# A nanobody meets a Knr4/Smi1-like protein

We begin on the surface the nanobody covers: a helix near the target's amino terminus and the strands beside it, where hydrophobic side chains mingle with charged ones. Our target is a Knr4/Smi1-like domain-containing protein from Mycobacteriaceae. Every structure here is predicted, and every binding outcome is inferred from those structures, with nothing measured.

Target sequence: MAVIESAARLFELLSAGGDEFTRYLRPGLSTQRMEDLLGRAGLPQPPPDVCEFYGAFNLVPGYQYELDQPSFYGIYWLLSFEDALAEWDYRRSNDYAEPPWQDAFPFLQEDGNVFLVETEADENGNHRVINDFLGDIPTATFSNLATMFDTFTEWLSSGALPAGHGRVPGYYEGDQQHVYEIAARLNPGIPYWEELLSQQRDTI

Starting nanobody: QVQLQESGGGLVQPGGSLRLSCAASGTILSLTIIGWYRQAPGKERELVASILLRGLKMYAESVEGRFTISRDNVKNTLYLQMNSLKPEDTAMYYCRDITTDSWGQGTQVTVSS

Predicted starting complex, target first:
Amino acid sequence: MAVIESAARLFELLSAGGDEFTRYLRPGLSTQRMEDLLGRAGLPQPPPDVCEFYGAFNLVPGYQYELDQPSFYGIYWLLSFEDALAEWDYRRSNDYAEPPWQDAFPFLQEDGNVFLVETEADENGNHRVINDFLGDIPTATFSNLATMFDTFTEWLSSGALPAGHGRVPGYYEGDQQHVYEIAARLNPGIPYWEELLSQQRDTI
Amino acid sequence: QVQLQESGGGLVQPGGSLRLSCAASGTILSLTIIGWYRQAPGKERELVASILLRGLKMYAESVEGRFTISRDNVKNTLYLQMNSLKPEDTAMYYCRDITTDSWGQGTQVTVSS
């Protein structure tokens, strides 16, 4: 499923619910512009899904530091390509994270907490989305960027999450069983959500 | 096969207006993400404006407030209304089906006194 179509569906849904996050959306970068920025930073080619996304969409660089702007998903800001490259360079240069996660591309961020896109595809051709939350073991959470965006859209459109007012609430703010069931269905091969469902059933 | 044909370019004075059109076949514009790009001499192509499936519009900062993208789903045609034109808007303008990475041949816009 194309990441561009999945992201576009989500962004239009968010815009209809309020325009706080979507007012920071910008047209994507040309391939040449992305190559120039990567070359200046001495960075390798990002995962294909990341390049596809930023070829269609970008964000105002630095918007997450403006007063009173909303997060994108839970506590996380969606990074502009420029800010993502700065974070990626930092993580690669300072040995900030354990291998292999130091090379994965940071896509969502809140301080030291990130969602990363794996540089290498898995056996199914997926560049997985990894939740690297400080103090926890980095954990695969979505099969790829497209399924992540599809999951957010279904969470909102089904009512599993509360109204987001132009953003995606964190998964923990919704009807947990419904949230986990949707995520497990849309992200095959990601055991995280099935494990949460199993724990839920055990506590009832 | 997607085919995109731009028209409406020309020579115009600073402060003037032009309306670009992009007639599409082999794709349905209401089911794809489509936009206008431009390339000035010696510069890289840049995305100027795009319109999403349900009509959400995005503009480069340099043109916001002056340009308006729109789509006629009956005619399957994309438009770019360009007002308050400046010499720096001089470029070859392309429409692109972003989803399929399909490009038109371009139409020249020249803003000169």

Numbering runs sequentially along each chain, and substitutions always belong to the binder. At the outset, its CDR2 loop lies across target Glu12 and Phe57, CDR1 meets target Ile4, and CDR3 meets target Ala56.

## 1. Leu53Pro

We start in CDR2 with Leu53Pro, replacing a leucine that grazes target Ala8 and Glu12. This candidate is predicted to associate far more readily than the starting design, and we keep it. Proline only brushes target Glu12, but binder Met58 gains packing against target Arg26, and binder Glu44 no longer sits near the like-charged target Asp36. Proline's ring may steady the loop in a favorable shape.

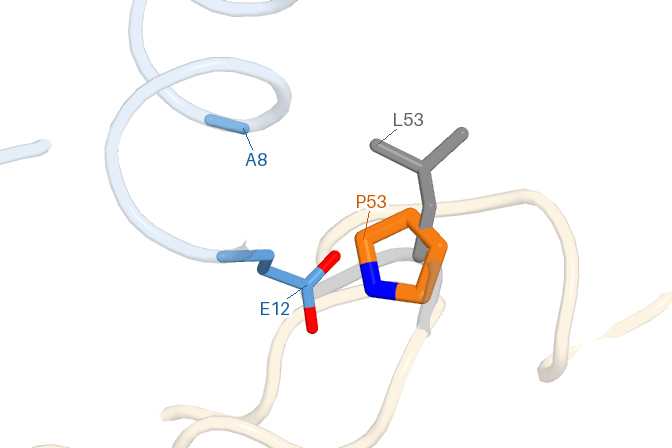
Leu53Pro, with the old side chain gray, the new one orange, and target Ala8 and Glu12 blue. Only one of the repeated predictions is pictured each time, with dashes for its possible hydrogen bonds; the text counts only contacts that most of the models share.

## 2. Ile98Asp

In CDR3, Ile98Asp replaces an isoleucine lightly touching target Met1 and Ala56. The prediction makes it far less potent at binding than the best design so far. No reliable pose emerges, so we can only suspect that a charge suits this nonpolar patch poorly.

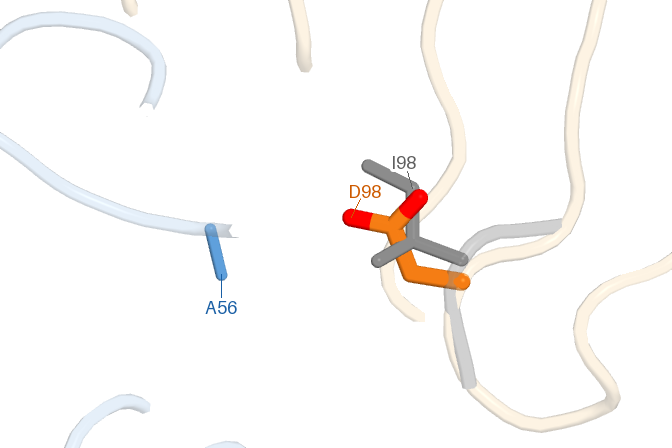
Ile98Asp beside target Ala56.

## 3. Arg54Trp

Back in CDR2, Arg54Trp changes a residue that rests against target Glu12 and hydrogen-bonds to it through the backbone. Against the best design so far, it ranks far lower for predicted binding. Its placement is uncertain, leaving no contacts to explain why; perhaps the loop cannot accommodate the bulky ring.

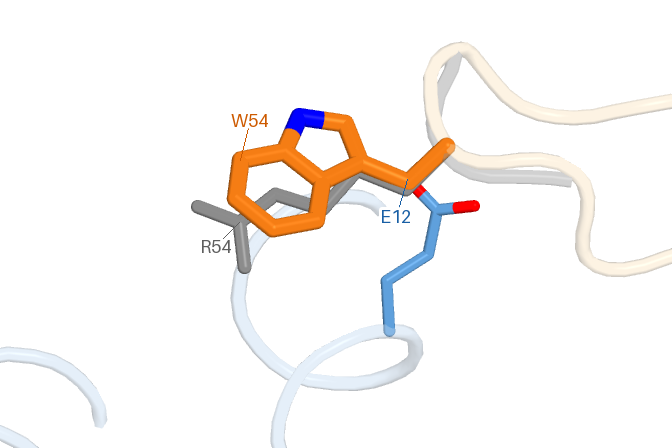
Arg54Trp beside target Glu12.

## 4. Leu56Ile

Leu56Ile alters a CDR2 leucine that lies against target Phe11, Glu12 and Ser15, with another backbone hydrogen bond to that glutamate. It makes a far poorer predicted binder than the best design so far. There is no dependable pose to inspect, but isoleucine branches closer to the backbone, which might strain the loop.

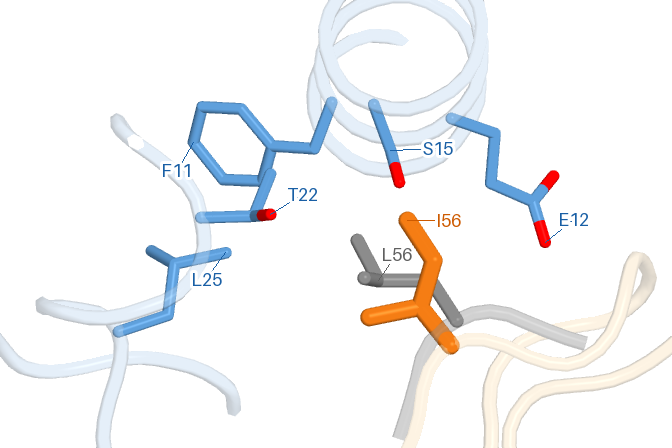
Leu56Ile among target Phe11, Glu12, Ser15, Thr22 and Leu25.

## 5. Ile98Val

Ile98Val shortens the side chain that skims target Met1 and Ala56. The computed verdict is a large setback from the best design so far. Valine only grazes those residues and target Ile4. Binder Leu47 gains packing with target Gly28, but binder Ile33 loses target Ala8, and binder Glu44 again approaches target Asp36. Valine probably fills too little space.

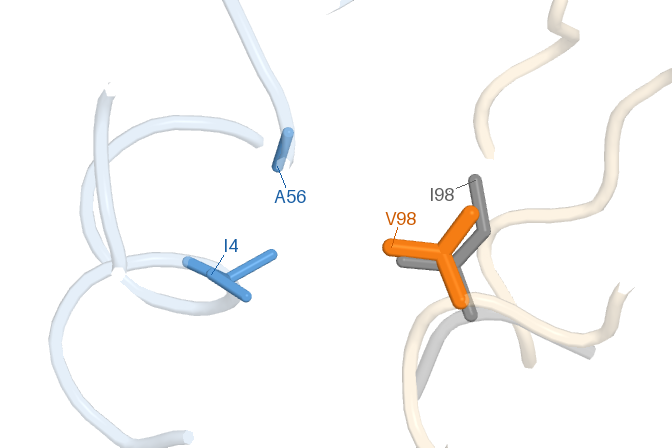
Ile98Val near target Ile4 and Ala56.

## 6. Ile98Phe

Ile98Phe puts an aromatic ring where isoleucine just reaches target Met1 and Ala56. It seems to enhance predicted affinity over the best design so far, and it joins Pro53. Phenylalanine settles against target Ala56, although binder Thr99 loosens its contact with target Glu5. A larger hydrophobic side chain plausibly closes a gap.

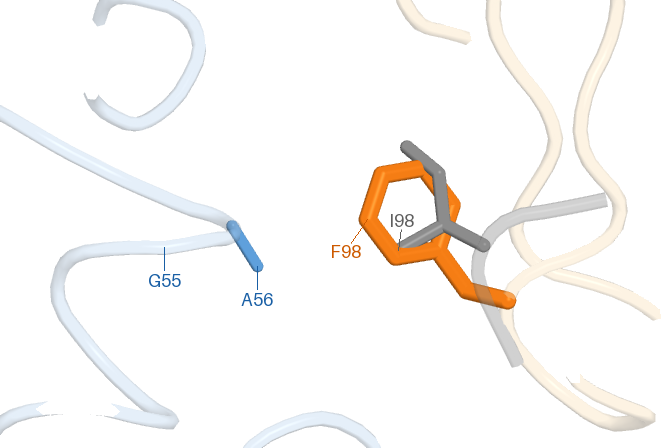
Ile98Phe beside target Gly55 and Ala56.

## 7. Thr99Lys

Next door, Thr99Lys replaces a threonine that brushes target Glu5. The candidate is expected to associate about as readily as the best design so far, which stays unchanged. Lysine only skims target Met1 and Glu5, apparently too loosely for its charge to matter.

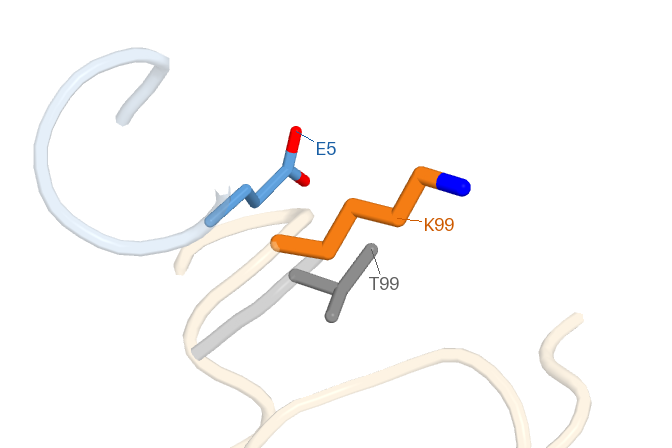
Thr99Lys near target Glu5.

## 8. Ile28Asp, Ile33Val, Arg54Lys and Thr99Lys

Now Ile28Asp, Ile33Val, Arg54Lys and Thr99Lys arrive together. In CDR1, Ile28 has no lasting contact, while Ile33 lies against target Ile4, Glu5 and Ala8. Binder Arg54 holds target Glu12, and binder Thr99 grazes target Glu5. The combination is predicted to bind more potently than the best design so far, and all four carry forward.

Binder Asp28 still lacks a steady partner, and Val33 keeps packing only with target Ile4. Binder Lys54 preserves arginine's contacts, while Lys99 brushes target Met1 and Glu5. These contacts don't explain the gain, and we cannot credit any single substitution.

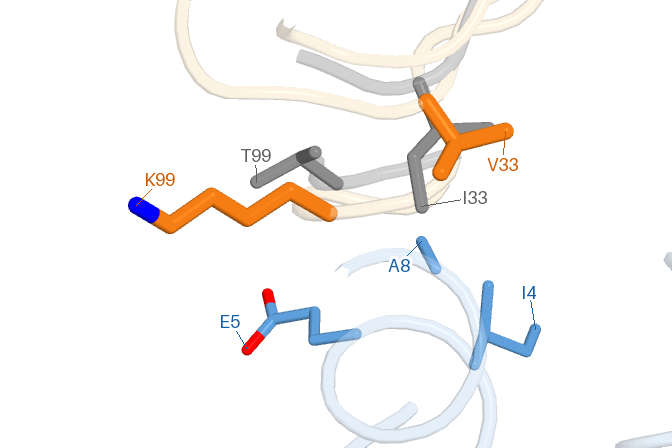
Ile33Val and Thr99Lys with target Ile4, Glu5 and Ala8.

## 9. Tyr59Lys

At the end of CDR2, Tyr59Lys replaces a tyrosine in glancing contact with target Arg26 and Pro27. Set against the best design so far, it ranks about equally for predicted binding and is left behind. Lysine makes the same faint contacts, suggesting the ring contributes little.

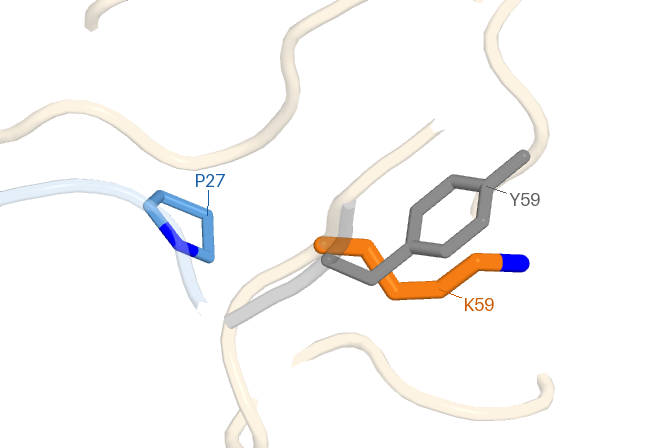
Tyr59Lys near target Pro27.

## 10. Pro53Asp

Pro53Asp exchanges the proline that brushes target Glu12 for an acid. Relative to the best design so far, it makes a poorer predicted binder. Aspartate sits close to that glutamate, and binder Leu56 loses its packing there. Repulsion is a likely cause, perhaps compounded by a more flexible loop.

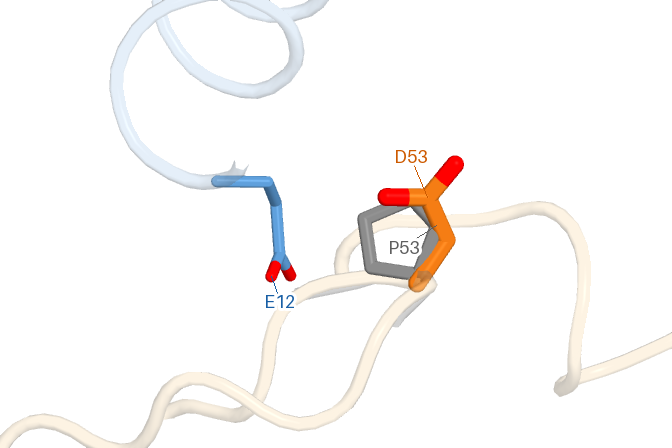
Pro53Asp beside target Glu12.

## 11. Phe98Ile

Phe98Ile restores isoleucine where the ring now rests on target Ile4 and Ala56. In short, the prediction is a large step back from the best design so far. Both contacts become faint, and a new salt bridge from binder Lys99 to target Glu5 apparently cannot make up for the lost packing.

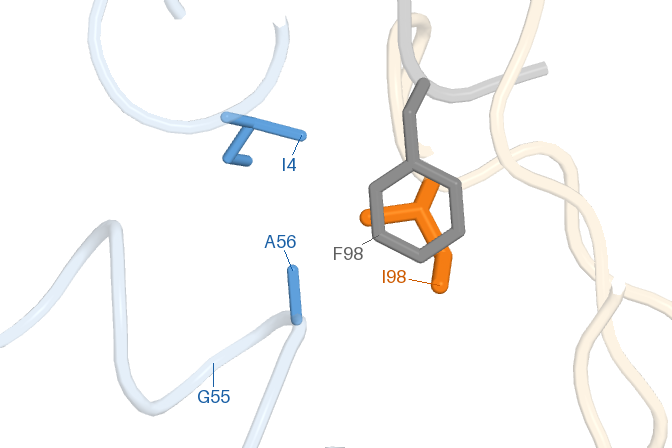
Phe98Ile with target Ile4, Gly55 and Ala56.

## 12. Tyr59Ser

Tyr59Ser shrinks the side chain that skims target Arg26 and Pro27. It seems to leave predicted affinity intact, and the best design so far stands. Serine touches both just as lightly, so size probably matters little here.

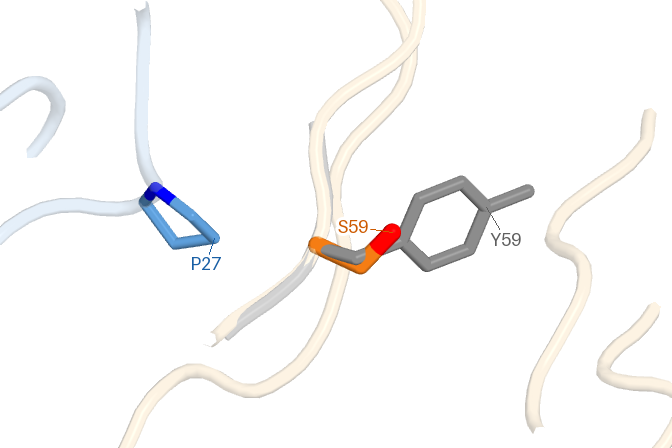
Tyr59Ser near target Pro27.

## 13. Leu56Arg

Leu56Arg introduces a charge where leucine nestles against target Phe11, Glu12 and Ser15. This candidate is modelled to associate far less readily than the best design so far. Arginine keeps the contacts with target Glu12, forms a salt bridge with target Asp19, and hydrogen-bonds to target Ser15 and the backbone of Thr22. Yet packing against target Phe11 disappears. The polar links seem a poor trade for leucine's particular fit.

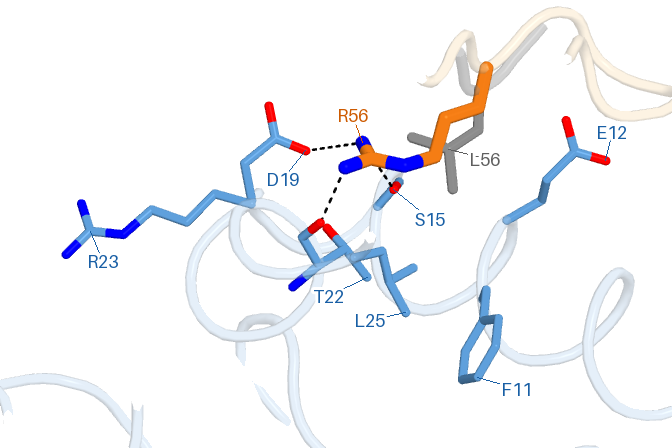
Leu56Arg amid target residues including Phe11, Glu12, Ser15, Asp19 and Thr22.

## 14. Phe98Tyr

Phe98Tyr adds a hydroxyl to the ring lying on target Ile4 and Ala56. That is predicted to render the nanobody far less potent at binding than the best design so far. Tyrosine keeps both partners, so the contacts offer no explanation. Possibly the hydroxyl is crowded, or sheds water without finding a hydrogen bond.

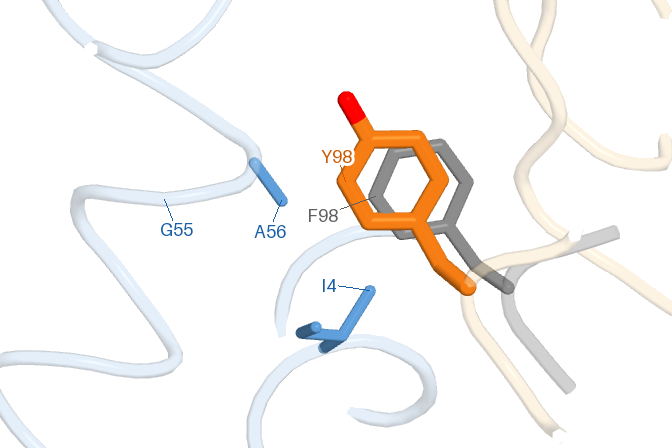
Phe98Tyr with target Ile4, Gly55 and Ala56.

## 15. Leu52His

Leu52His replaces the CDR2 leucine seated against target Ala8, Glu12 and Phe57. Compared with the best design so far, it ranks far lower for computed binding. Without a trustworthy pose, we can only guess that a flat, polar ring fits this largely hydrophobic seat badly.

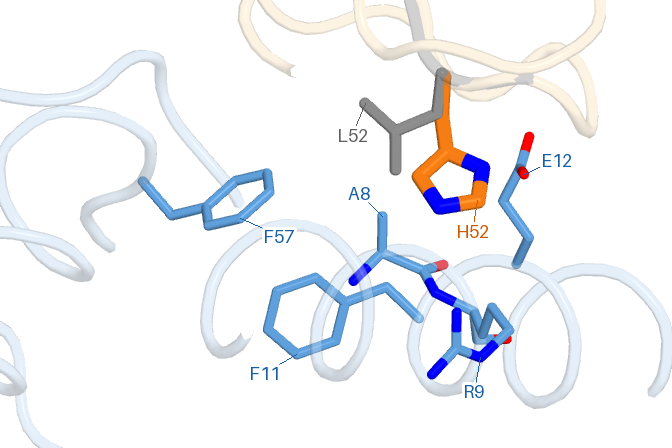
Leu52His laid onto the earlier design's pose, with target Ala8, Arg9, Phe11, Glu12 and Phe57.

## 16. Lys99Thr

Lys99Thr reverts the CDR3 lysine that grazes target Met1 and Glu5. It gives a predicted binder roughly equivalent to the best design so far, and lysine stays. Threonine makes the same slight contacts, again suggesting that this side chain contributes little.

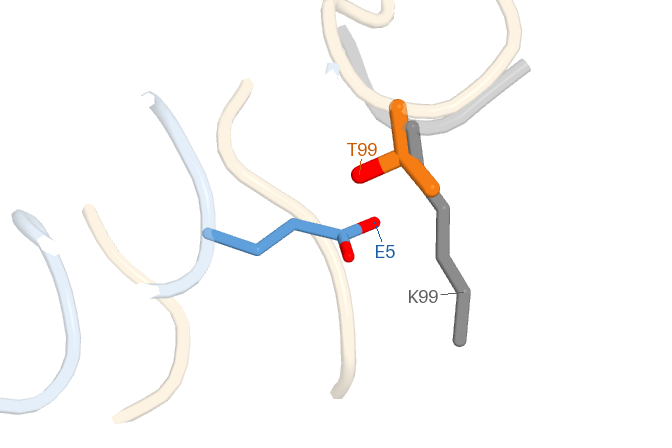
Lys99Thr near target Glu5.

## 17. Lys54Glu, Gly55Asn, Leu56Ile and Tyr59Leu

This candidate combines Lys54Glu, Gly55Asn, Leu56Ile and Tyr59Leu in CDR2. The first three positions hydrogen-bond to target Glu12 through their backbone. The leucine also meets target Phe11 and Ser15, and the tyrosine brushes target Arg26 and Pro27. Altogether, we get a large predicted setback from the best design so far.

The backbone bonds survive, binder Ile56 additionally reaches target Thr22 and Leu25, and binder Leu59 remains peripheral. However, binder Glu54 brings negative charge close to target Glu12. Repulsion may contribute, as may Leu56Ile, which fared badly alone, but we cannot separate their effects.

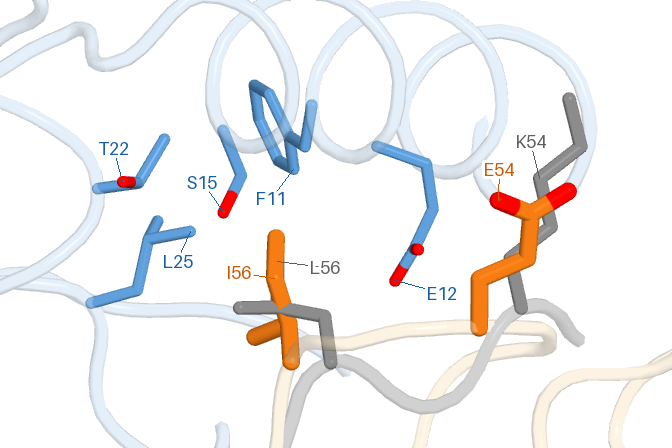
Leu56Ile and Lys54Glu with target Phe11, Glu12, Ser15, Thr22 and Leu25.

## What this target wants

The best design overall is candidate 8, predicted to bind far better than the start. It carries Leu53Pro and Ile98Phe, plus the jointly introduced Ile28Asp, Ile33Val, Arg54Lys and Thr99Lys.

Final nanobody: QVQLQESGGGLVQPGGSLRLSCAASGTDLSLTVIGWYRQAPGKERELVASILPKGLKMYAESVEGRFTISRDNVKNTLYLQMNSLKPEDTAMYYCRDFKTDSWGQGTQVTVSS

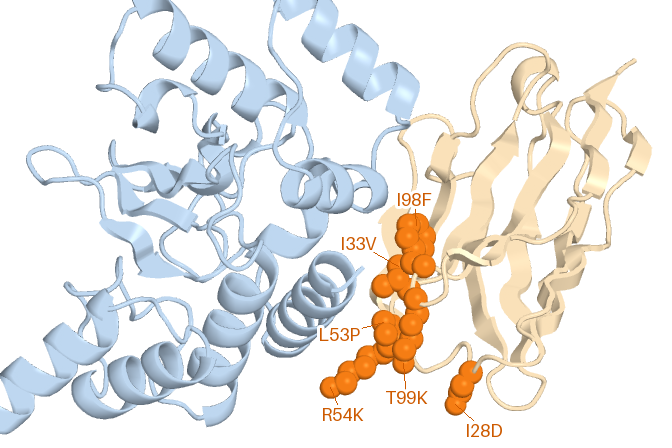
The final complex, with the target pale blue, the binder pale orange, and side chains that differ from the start as orange spheres.

The predictions favor a CDR2 loop that holds target Glu12 through the backbone of binder positions 54 to 56, with proline at 53 and lysine or arginine at 54. They favor leucine on either side: binder Leu52 against target Ala8 and Phe57, and binder Leu56 against target Phe11 and Ser15. In CDR3, they prefer phenylalanine at 98, covering target Ile4 and Ala56. Binder Met58 spans target Leu25, Arg26, Pro27 and Phe57, though no candidate tests it. Binder positions 59 and 99 tolerate the single substitutions tried.

The same predictions argue against acids near target Glu12 and against a smaller, charged or hydroxyl-bearing side chain at binder position 98. They also disfavor histidine at 52, tryptophan at 54, and isoleucine or arginine at 56. On this surface, they favor closely fitted hydrophobic side chains over salt bridges gained at the expense of that fit.